# Designing a minibinder for a Streptomyces phosphopantetheine binding protein

The target is a phosphopantetheine binding protein from Streptomyces.

Target sequence: MTASAPESVLDVISELLVDKFEVPSEEVRGSASMSDLLIDSLMIVEMAIAVHETLGIKVEEEELRAATLAEFAASVGERLADR

Starting minibinder sequence: SNSSLKELRSLGSKLRKLAARFLRARSGDLSELLAVYDEFKKIAVEVRAQAKALKSIASDDYKEYFDEYLKRLDKQEKKMEKLKKEAEKELKKR

Computed backbone of the complex, before any changes:
Amino acid sequence: MTASAPESVLDVISELLVDKFEVPSEEVRGSASMSDLLIDSLMIVEMAIAVHETLGIKVEEEELRAATLAEFAASVGERLADR
Amino acid sequence: SNSSLKELRSLGSKLRKLAARFLRARSGDLSELLAVYDEFKKIAVEVRAQAKALKSIASDDYKEYFDEYLKRLDKQEKKMEKLKKEAEKELKKR
Repeated sequence: MTASAPESVLDVISELLVDKFEVPSEEVRGSASMSDLLIDSLMIVEMAIAVHETLGIKVEEEELRAATLAEFAASVGERLADR
Repeated sequence: SNSSLKELRSLGSKLRKLAARFLRARSGDLSELLAVYDEFKKIAVEVRAQAKALKSIASDDYKEYFDEYLKRLDKQEKKMEKLKKEAEKELKKR
């Protein structure tokens, strides 16, 4: 039995990190901690804005600070599917 | 609005790079420490102005993000001021 986040959501969030936040692409892995990728508090708020603008999902800072990339993408994907 | 958010991210990136330079300067040259701190403060003024401008035209859904952004910027500026005072004191002992 396999369950996966939508590939497009993971791709979108990964592209935001690389293109808009200049995170090195080699660091953008599903197991990476979002707080490690977005190392200061202003980046975290900027990322929350970027996700909301791009995907229409309101994101809390605590959610970003607490999640790996894969976990965050899955959470966003579930909310998009429930729309 | 897209170009305005891009500008905020660009200014934020510049601020982060100045903060990193500052942290490296704490153990070295007082003149470099003070110059980097002054530039950090100048960029922070621009960041604050841009965040306030974005808030003023933002839909209600987004205003909270900019309030949080401004709060985080205030905290960062206070932290940097504290670190600057500490480093200045240490370097002047020499």

All structures and changes in binding described here come from computation, not from measurement.

## Design 1: E64D

With E64D in the binder's third helix, predicted binding is essentially unchanged. E64 forms a salt bridge with target K58, and the shorter aspartate forms it too, which suggests that either acid can reach this lysine. The starting sequence remains the working design.

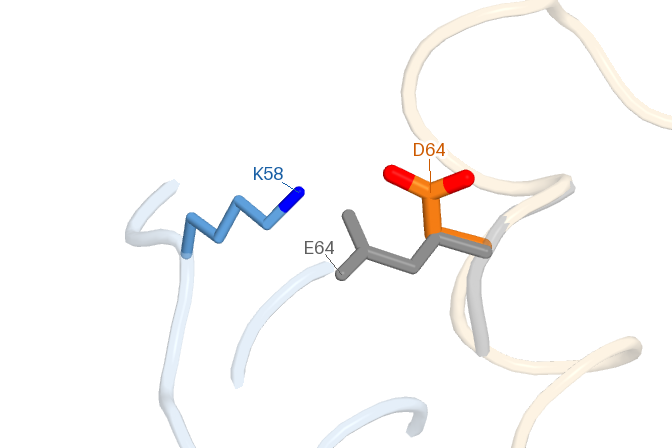
E64D beside target K58, with the old side chain in gray, the new one in orange and target residues in blue. Dashes in these pictures mark polar contacts in a single prediction; the text goes by what most predictions agree on, which may be fewer bonds.

## Design 2: L8M

The first-helix replacement L8M is predicted to bind about as tightly as the working design. L8 only grazes target E46. Methionine brushes I49 as well, while binder Y62 loses its contact with that isoleucine. Such light touches seem to add little, and L8 stays.

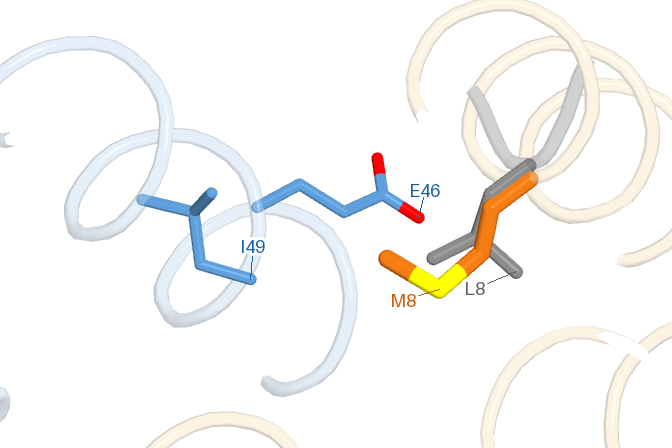
L8M with target E46 and I49.

## Design 3: Y65L and R72N

Combining Y65L with R72N gives a design that is predicted to bind far more weakly. Binder Y65 lies against target A48, I49 and H52 and hydrogen bonds to H52 and the V59 backbone. Binder R72 touches target S41 and forms a salt bridge with E61, although it is also near the target's positively charged R65.

The variant cannot be placed reliably on the target. Leucine lacks the ring and hydroxyl and asparagine lacks the charge, but this pair does not show which loss matters. Neither replacement is kept.

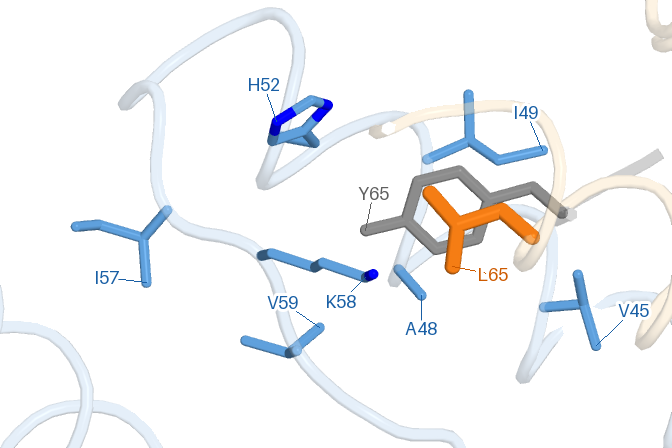
Y65L among target V45, A48, I49, H52, I57, K58 and V59.

## Design 4: E68N and L73I

E68N and L73I together weaken predicted binding sharply. Binder E68 sits against target E61, acid next to acid, and asparagine turns that pairing into a hydrogen bond. However, L73 rests on target L42, whereas the β-branched isoleucine makes no lasting contact. Binder R9 also loses target F21, and binder Y62 loses its hydrogen bond to the E53 backbone. Any benefit from removing the like charge appears to be outweighed, and both replacements are dropped.

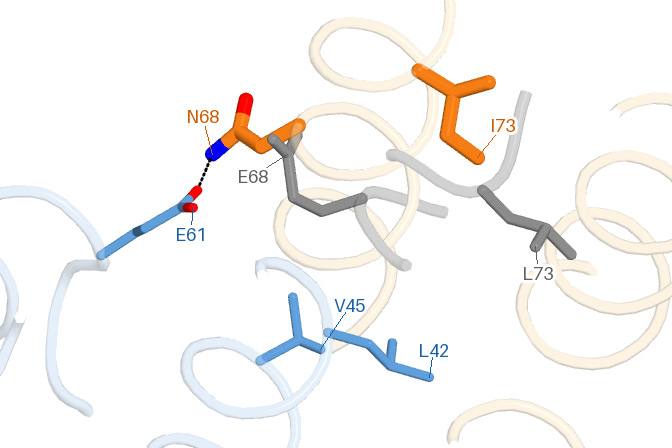
E68N and L73I with target L42, V45 and E61.

## Design 5: R16H

The binder carrying R16H is predicted to bind more weakly. From the first helix, R16 lies along target D40 and M43 and forms a salt bridge with D40. Histidine, shorter and mostly uncharged, touches only I39. This acidic part of the target probably favors a long, positive side chain, and R16 is retained.

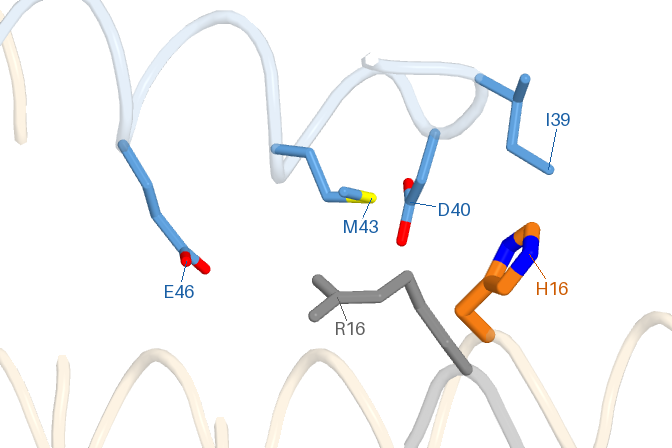
R16H near target I39, D40, M43 and E46.

## Design 6: D61F and E68D

Much weaker binding is predicted for D61F with E68D. Binder D61 makes only glancing contact with target H52 and K58, while binder E68 lies against the like-charged target E61. The pair adds a bulky ring at the first site and shortens the acid at the second. No dependable model of the complex results, so the contacts cannot explain the loss. The working design is unchanged.

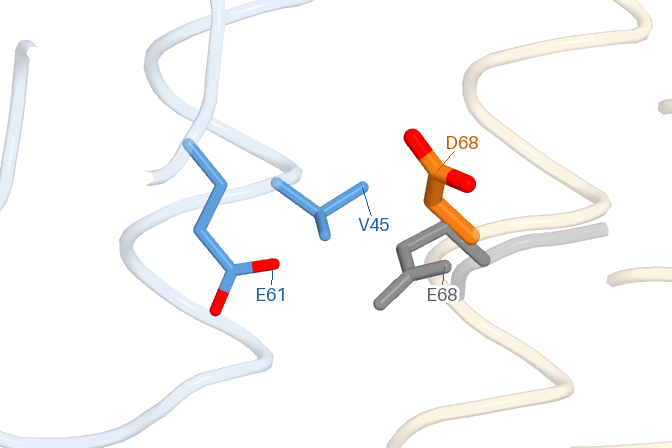
E68D with target V45 and E61.

## Design 7: R16L

R16L is predicted to bind more weakly than the working design. Leucine touches target I39 and D40, but gives up arginine's contact with M43 and its salt bridge to D40. Elsewhere, binder R9 leaves the like-charged target K20 and pairs with E46, which is not enough to compensate. As with histidine, the loss of charge and reach is the likely cost, so R16 stays.

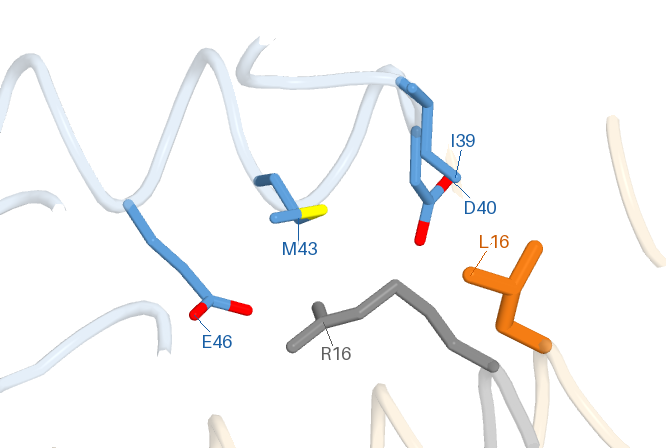
R16L near target I39, D40, M43 and E46.

## Design 8: Y62F

With Y62F, the binder is predicted to bind more tightly. Y62, in the third helix, rests against target I49 and H52 and hydrogen bonds to the backbone of H52 and E53. Phenylalanine gives up those bonds, keeps the ring contacts and also lies against E53. The hydroxyl may have been earning less than it cost to remove from water, or the ring may settle better without it. This becomes the working design.

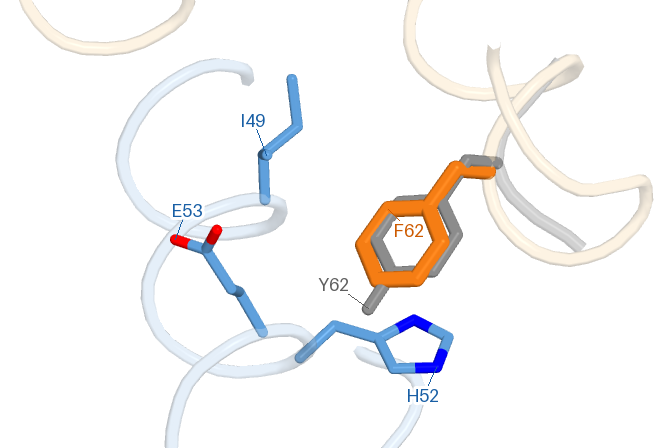
Y62F against target I49, H52 and E53.

## Design 9: R16K and Y69F

The pair R16K and Y69F is predicted to bind much more weakly. In the working design, R16 touches target I39 and M43 and pairs with D40. Binder Y69 covers target L42, V45 and E46 and hydrogen bonds to E46.

The variant has no trustworthy position on the target. Lysine keeps the charge but lacks arginine's broad, flat tip, and phenylalanine cannot make the hydrogen bond. Either could be responsible, and neither is carried forward.

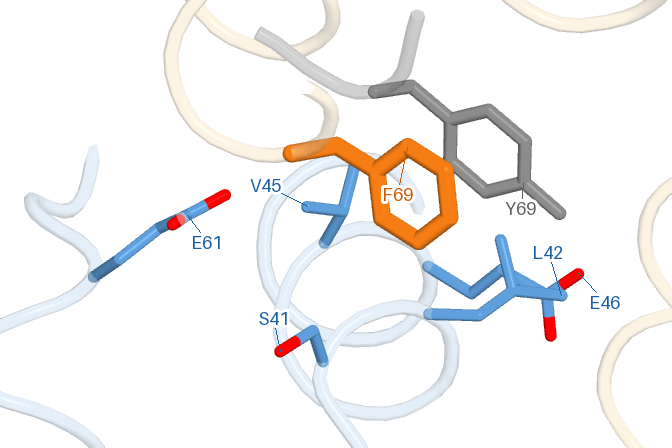
Y69F with target S41, L42, V45, E46 and E61.

## Design 10: R16L and E64W

Predicted binding falls steeply with R16L and E64W. These replacements remove the binder charges that pair with target D40 and K58, respectively, and the modelled complex becomes too uncertain to read new contacts from. R16L was already unfavorable alone in the starting sequence. The larger loss here suggests that tryptophan adds to the harm, though E64W is not tested by itself. Both are discarded.

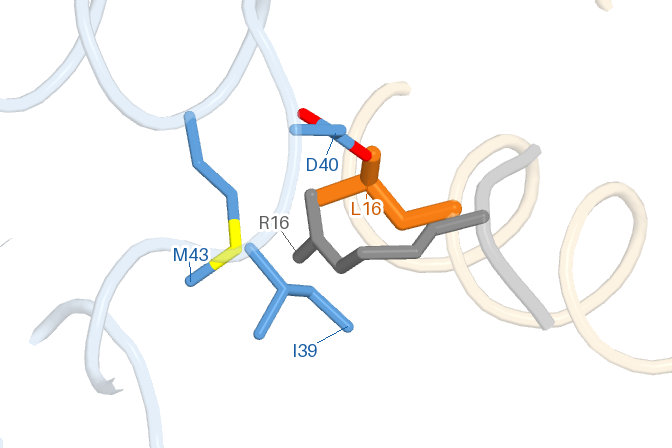
R16L with target I39, D40 and M43, the variant being superimposed on the working design's pose.

## Design 11: L73F

On its own, L73F is predicted to bind far more weakly. Both leucine and phenylalanine touch target L42, so the contacts do not account for the drop. One possibility is that the larger, stiffer ring disturbs how the third helix sits. That would fit a site sensitive to shape, where isoleucine also failed to hold its contact. L73 remains.

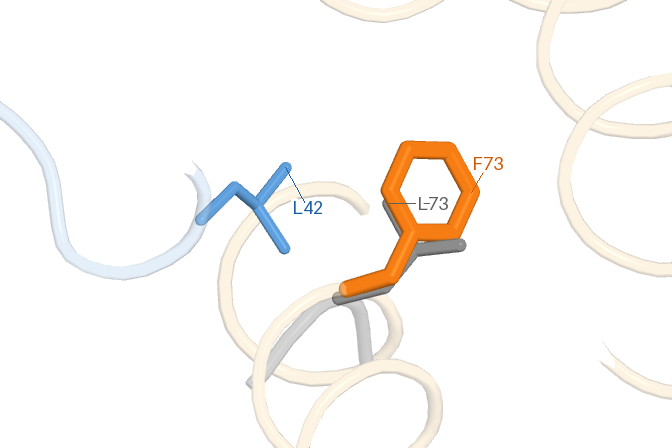
L73F beside target L42.

## Design 12: Y65N

Y65N brings a large loss in predicted binding, and the binder no longer takes up a well-defined position. Asparagine can form hydrogen bonds, but it is probably too small to cover target A48 and I49 while reaching H52 and the V59 backbone as tyrosine does. The result suggests that losing Y65 could have been enough to undo design 3. The tyrosine is kept.

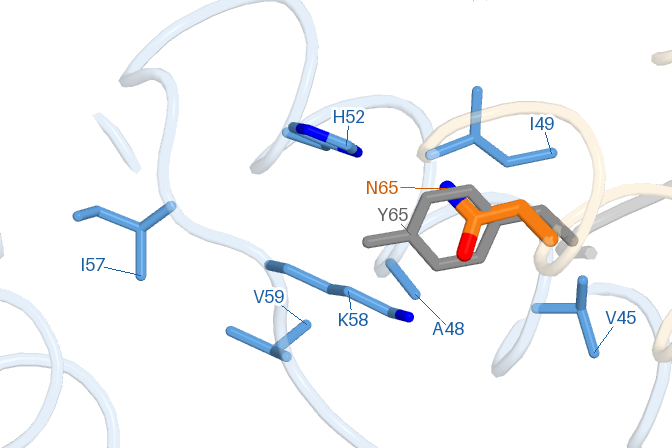
Y65N among target V45, A48, I49, H52, I57, K58 and V59.

## Design 13: R9E and R16K

A binder with both R9E and R16K is predicted to bind much more weakly. Binder R9 touches target K20, F21 and E46, with its charge close to that of K20. Glutamate gains a salt bridge to K20, but loses F21 and sits near the negative E46, trading one repulsion for another. Meanwhile, K16 only skims target D40 and M43, without arginine's salt bridge. Both changes plausibly contribute, and neither is adopted.

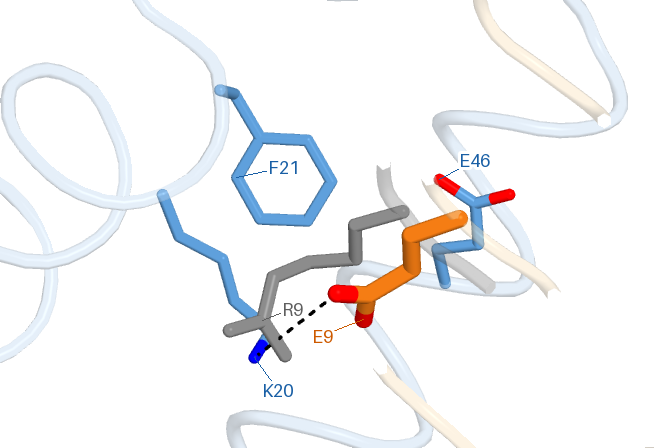
R9E with target K20, F21 and E46.

## Design 14: R9F and R72L

Together, R9F and R72L are predicted to tighten binding. Each removes an arginine from beside a positive target residue, K20 for R9 and R65 for R72. F9 lies across target E46, I49 and A50. L72 gives up the salt bridge to target E61, but keeps S41 and adds L42. Elsewhere, binder L5 gains contact with target E53, and R16 switches its salt bridge from D40 to E46.

Nonpolar side chains may suit these sites because each has hydrophobic surface flanked by charges of both signs. The gain cannot be assigned to either replacement alone, and both enter the working design.

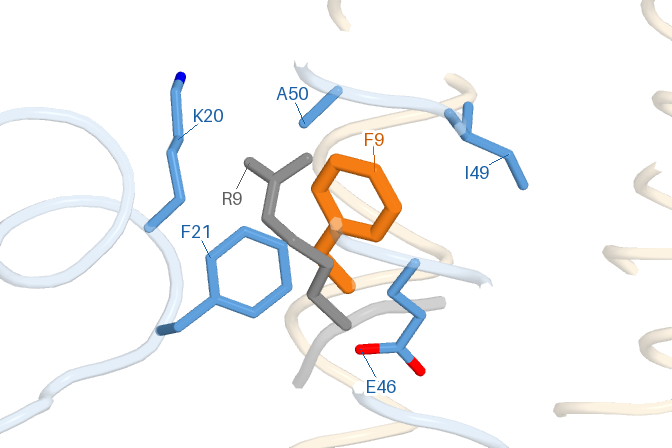
R9F with target K20, F21, E46, I49 and A50.

## Design 15: Y65F

The replacement Y65F is predicted to bind far more weakly. The ring still meets target A48 and I49, but now touches K58 instead of H52, and the hydrogen bonds to H52 and the V59 backbone are gone. Farther away, binder R16 loses contact with target D40, and L73 with L42. Since only a hydroxyl is removed, its bonds probably help to position the whole binder. Y65 stays.

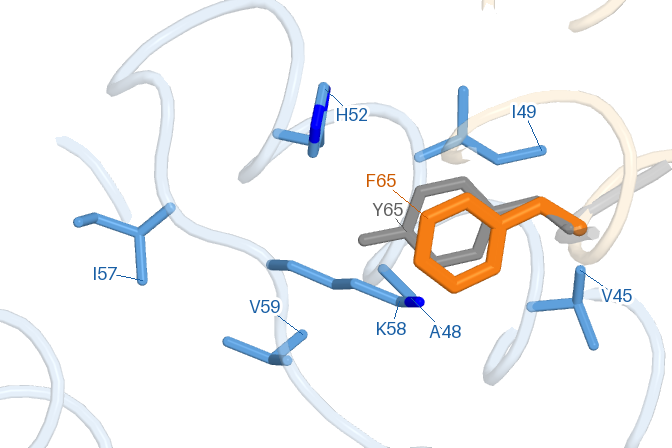
Y65F among target V45, A48, I49, H52, I57, K58 and V59.

## Design 16: L15R

Tighter binding is predicted for L15R. Leucine at this first-helix position scarcely reaches target L42, whereas arginine lies against it and forms a salt bridge with D40. Neighboring binder R16 shifts its contact from D40 to I39, and binder Q76 comes to rest on L42. The new arginine probably helps by supplying the charged partner that D40 lost when R16 turned toward E46. L15R joins the working design.

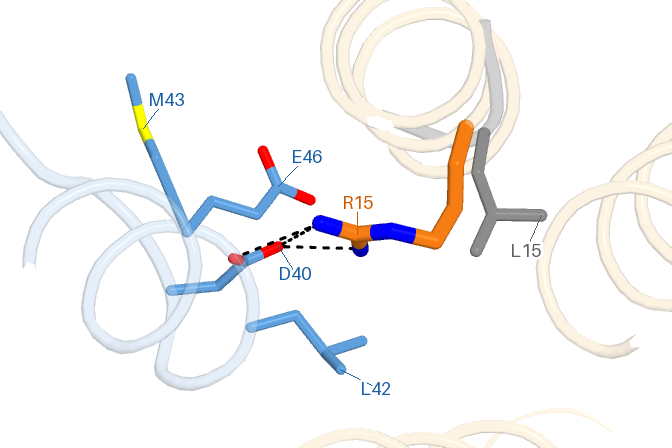
L15R with target D40, L42, M43 and E46.

## Design 17: R16Q and Y69R

With R16Q and Y69R, the binder is predicted to bind much more weakly. Both original residues engage target E46, R16 through a salt bridge and Y69 through a hydrogen bond. R16 also touches I39 and M43, and Y69 covers L42 and V45. Arginine at 69 could in principle pair with E46, but no reliable complex emerges. Lost charge at 16, lost ring contacts at 69 or both may be the cause, and the pair is set aside.

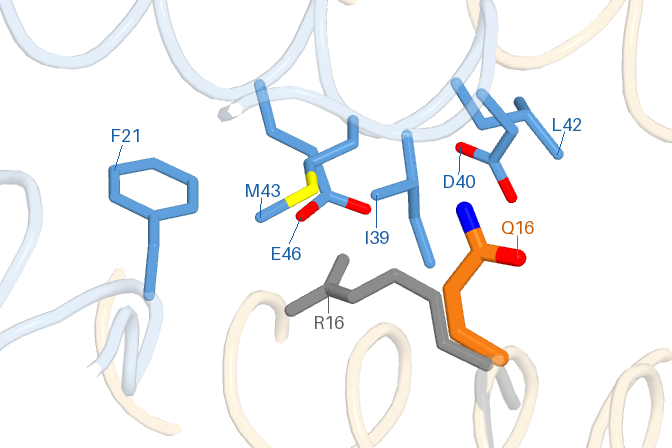
R16Q with target F21, I39, D40, L42, M43 and E46, the variant being overlaid on the working design's pose.

## Design 18: L72F

L72F leaves predicted binding about where it was. Phenylalanine keeps leucine's contacts with target S41 and L42 and extends to V45 and E61. Binder D61 gains a salt bridge with target K58, while binder F9 loses the contact it makes with F21 in the working design. The site appears to have room for a ring without rewarding it, and L72 is retained.

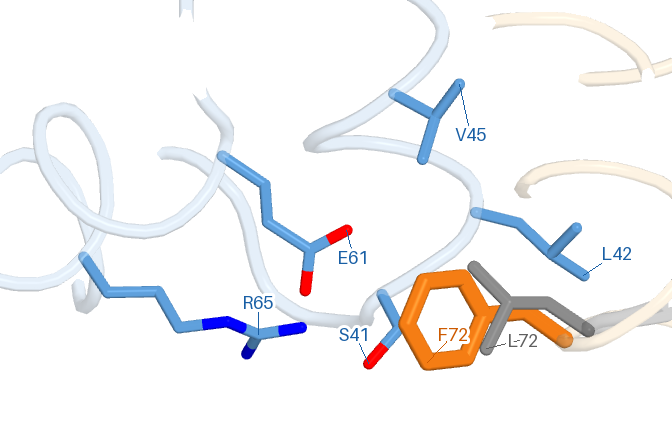
L72F with target S41, L42, V45, E61 and R65.

## Design 19: L5F

The binder with L5F is predicted to bind about as tightly as the working design. Near the start of the first helix, both side chains lie against target I49 and E53. Leucine seems to cover the available surface already, so the replacement is not adopted.

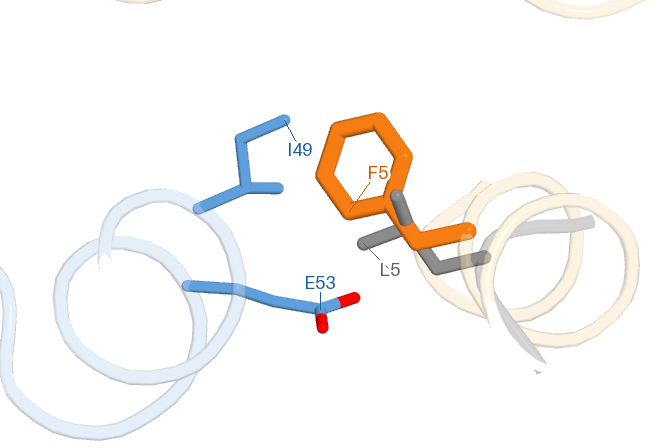
L5F beside target I49 and E53.

## The final design

The best design overall is design 16, which carries R9F, L15R, Y62F and R72L. It is predicted to bind far more tightly than the starting sequence, and its interface is modelled with confidence.

Final sequence: SNSSLKELFSLGSKRRKLAARFLRARSGDLSELLAVYDEFKKIAVEVRAQAKALKSIASDDFKEYFDEYLKLLDKQEKKMEKLKKEAEKELKKR

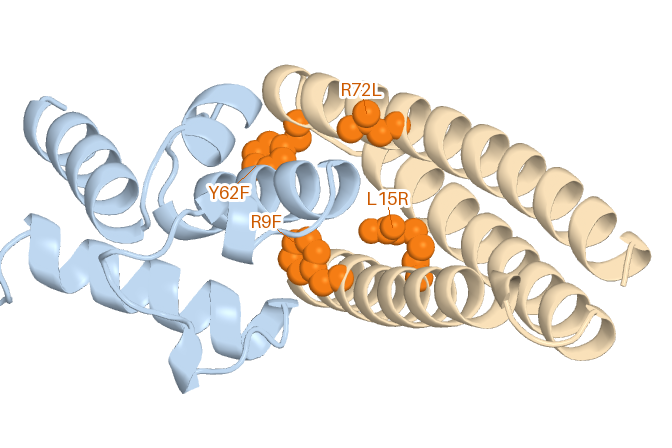
The final complex, with the target in pale blue, the binder in pale orange and the side chains that differ from the start as orange spheres.

## What this target wants from a binder

The predictions favor hydrophobic cover along the target helix that carries L42, V45, A48 and I49. Binder L5, F62 and F66 gather around I49, and L72, L73 and Q76 meet L42. F9 lies against target K20, F21, E46 and A50 in the final model. Nonpolar residues at 9 and 72 are favored as a pair over the original arginines. Leucine and phenylalanine do about equally well at 5 and 72, but 73 favors leucine.

Hydroxyl groups need judging site by site. Position 65 has the clearest predicted requirement, a tyrosine that both covers the hydrophobic surface and bonds to target H52 and the V59 backbone. Position 62 does better with phenylalanine. Y69, which covers target L42 and V45 and bonds to E46, looks worth preserving, although it is only ever replaced together with R16.

Around this core, the models favor complementary charges: arginines at binder 15 and 16 for target D40 and E46, and an acid of either length at 64 for K58. Binder S13 and K17 also engage target E22, but their contribution is untested. Binder E68 remains close to the like-charged target E61, and neither replacement there is tried alone.

The predictions argue against replacing Y65 or R16, placing a ring at 73, or assuming that an extra contact will mean tighter binding.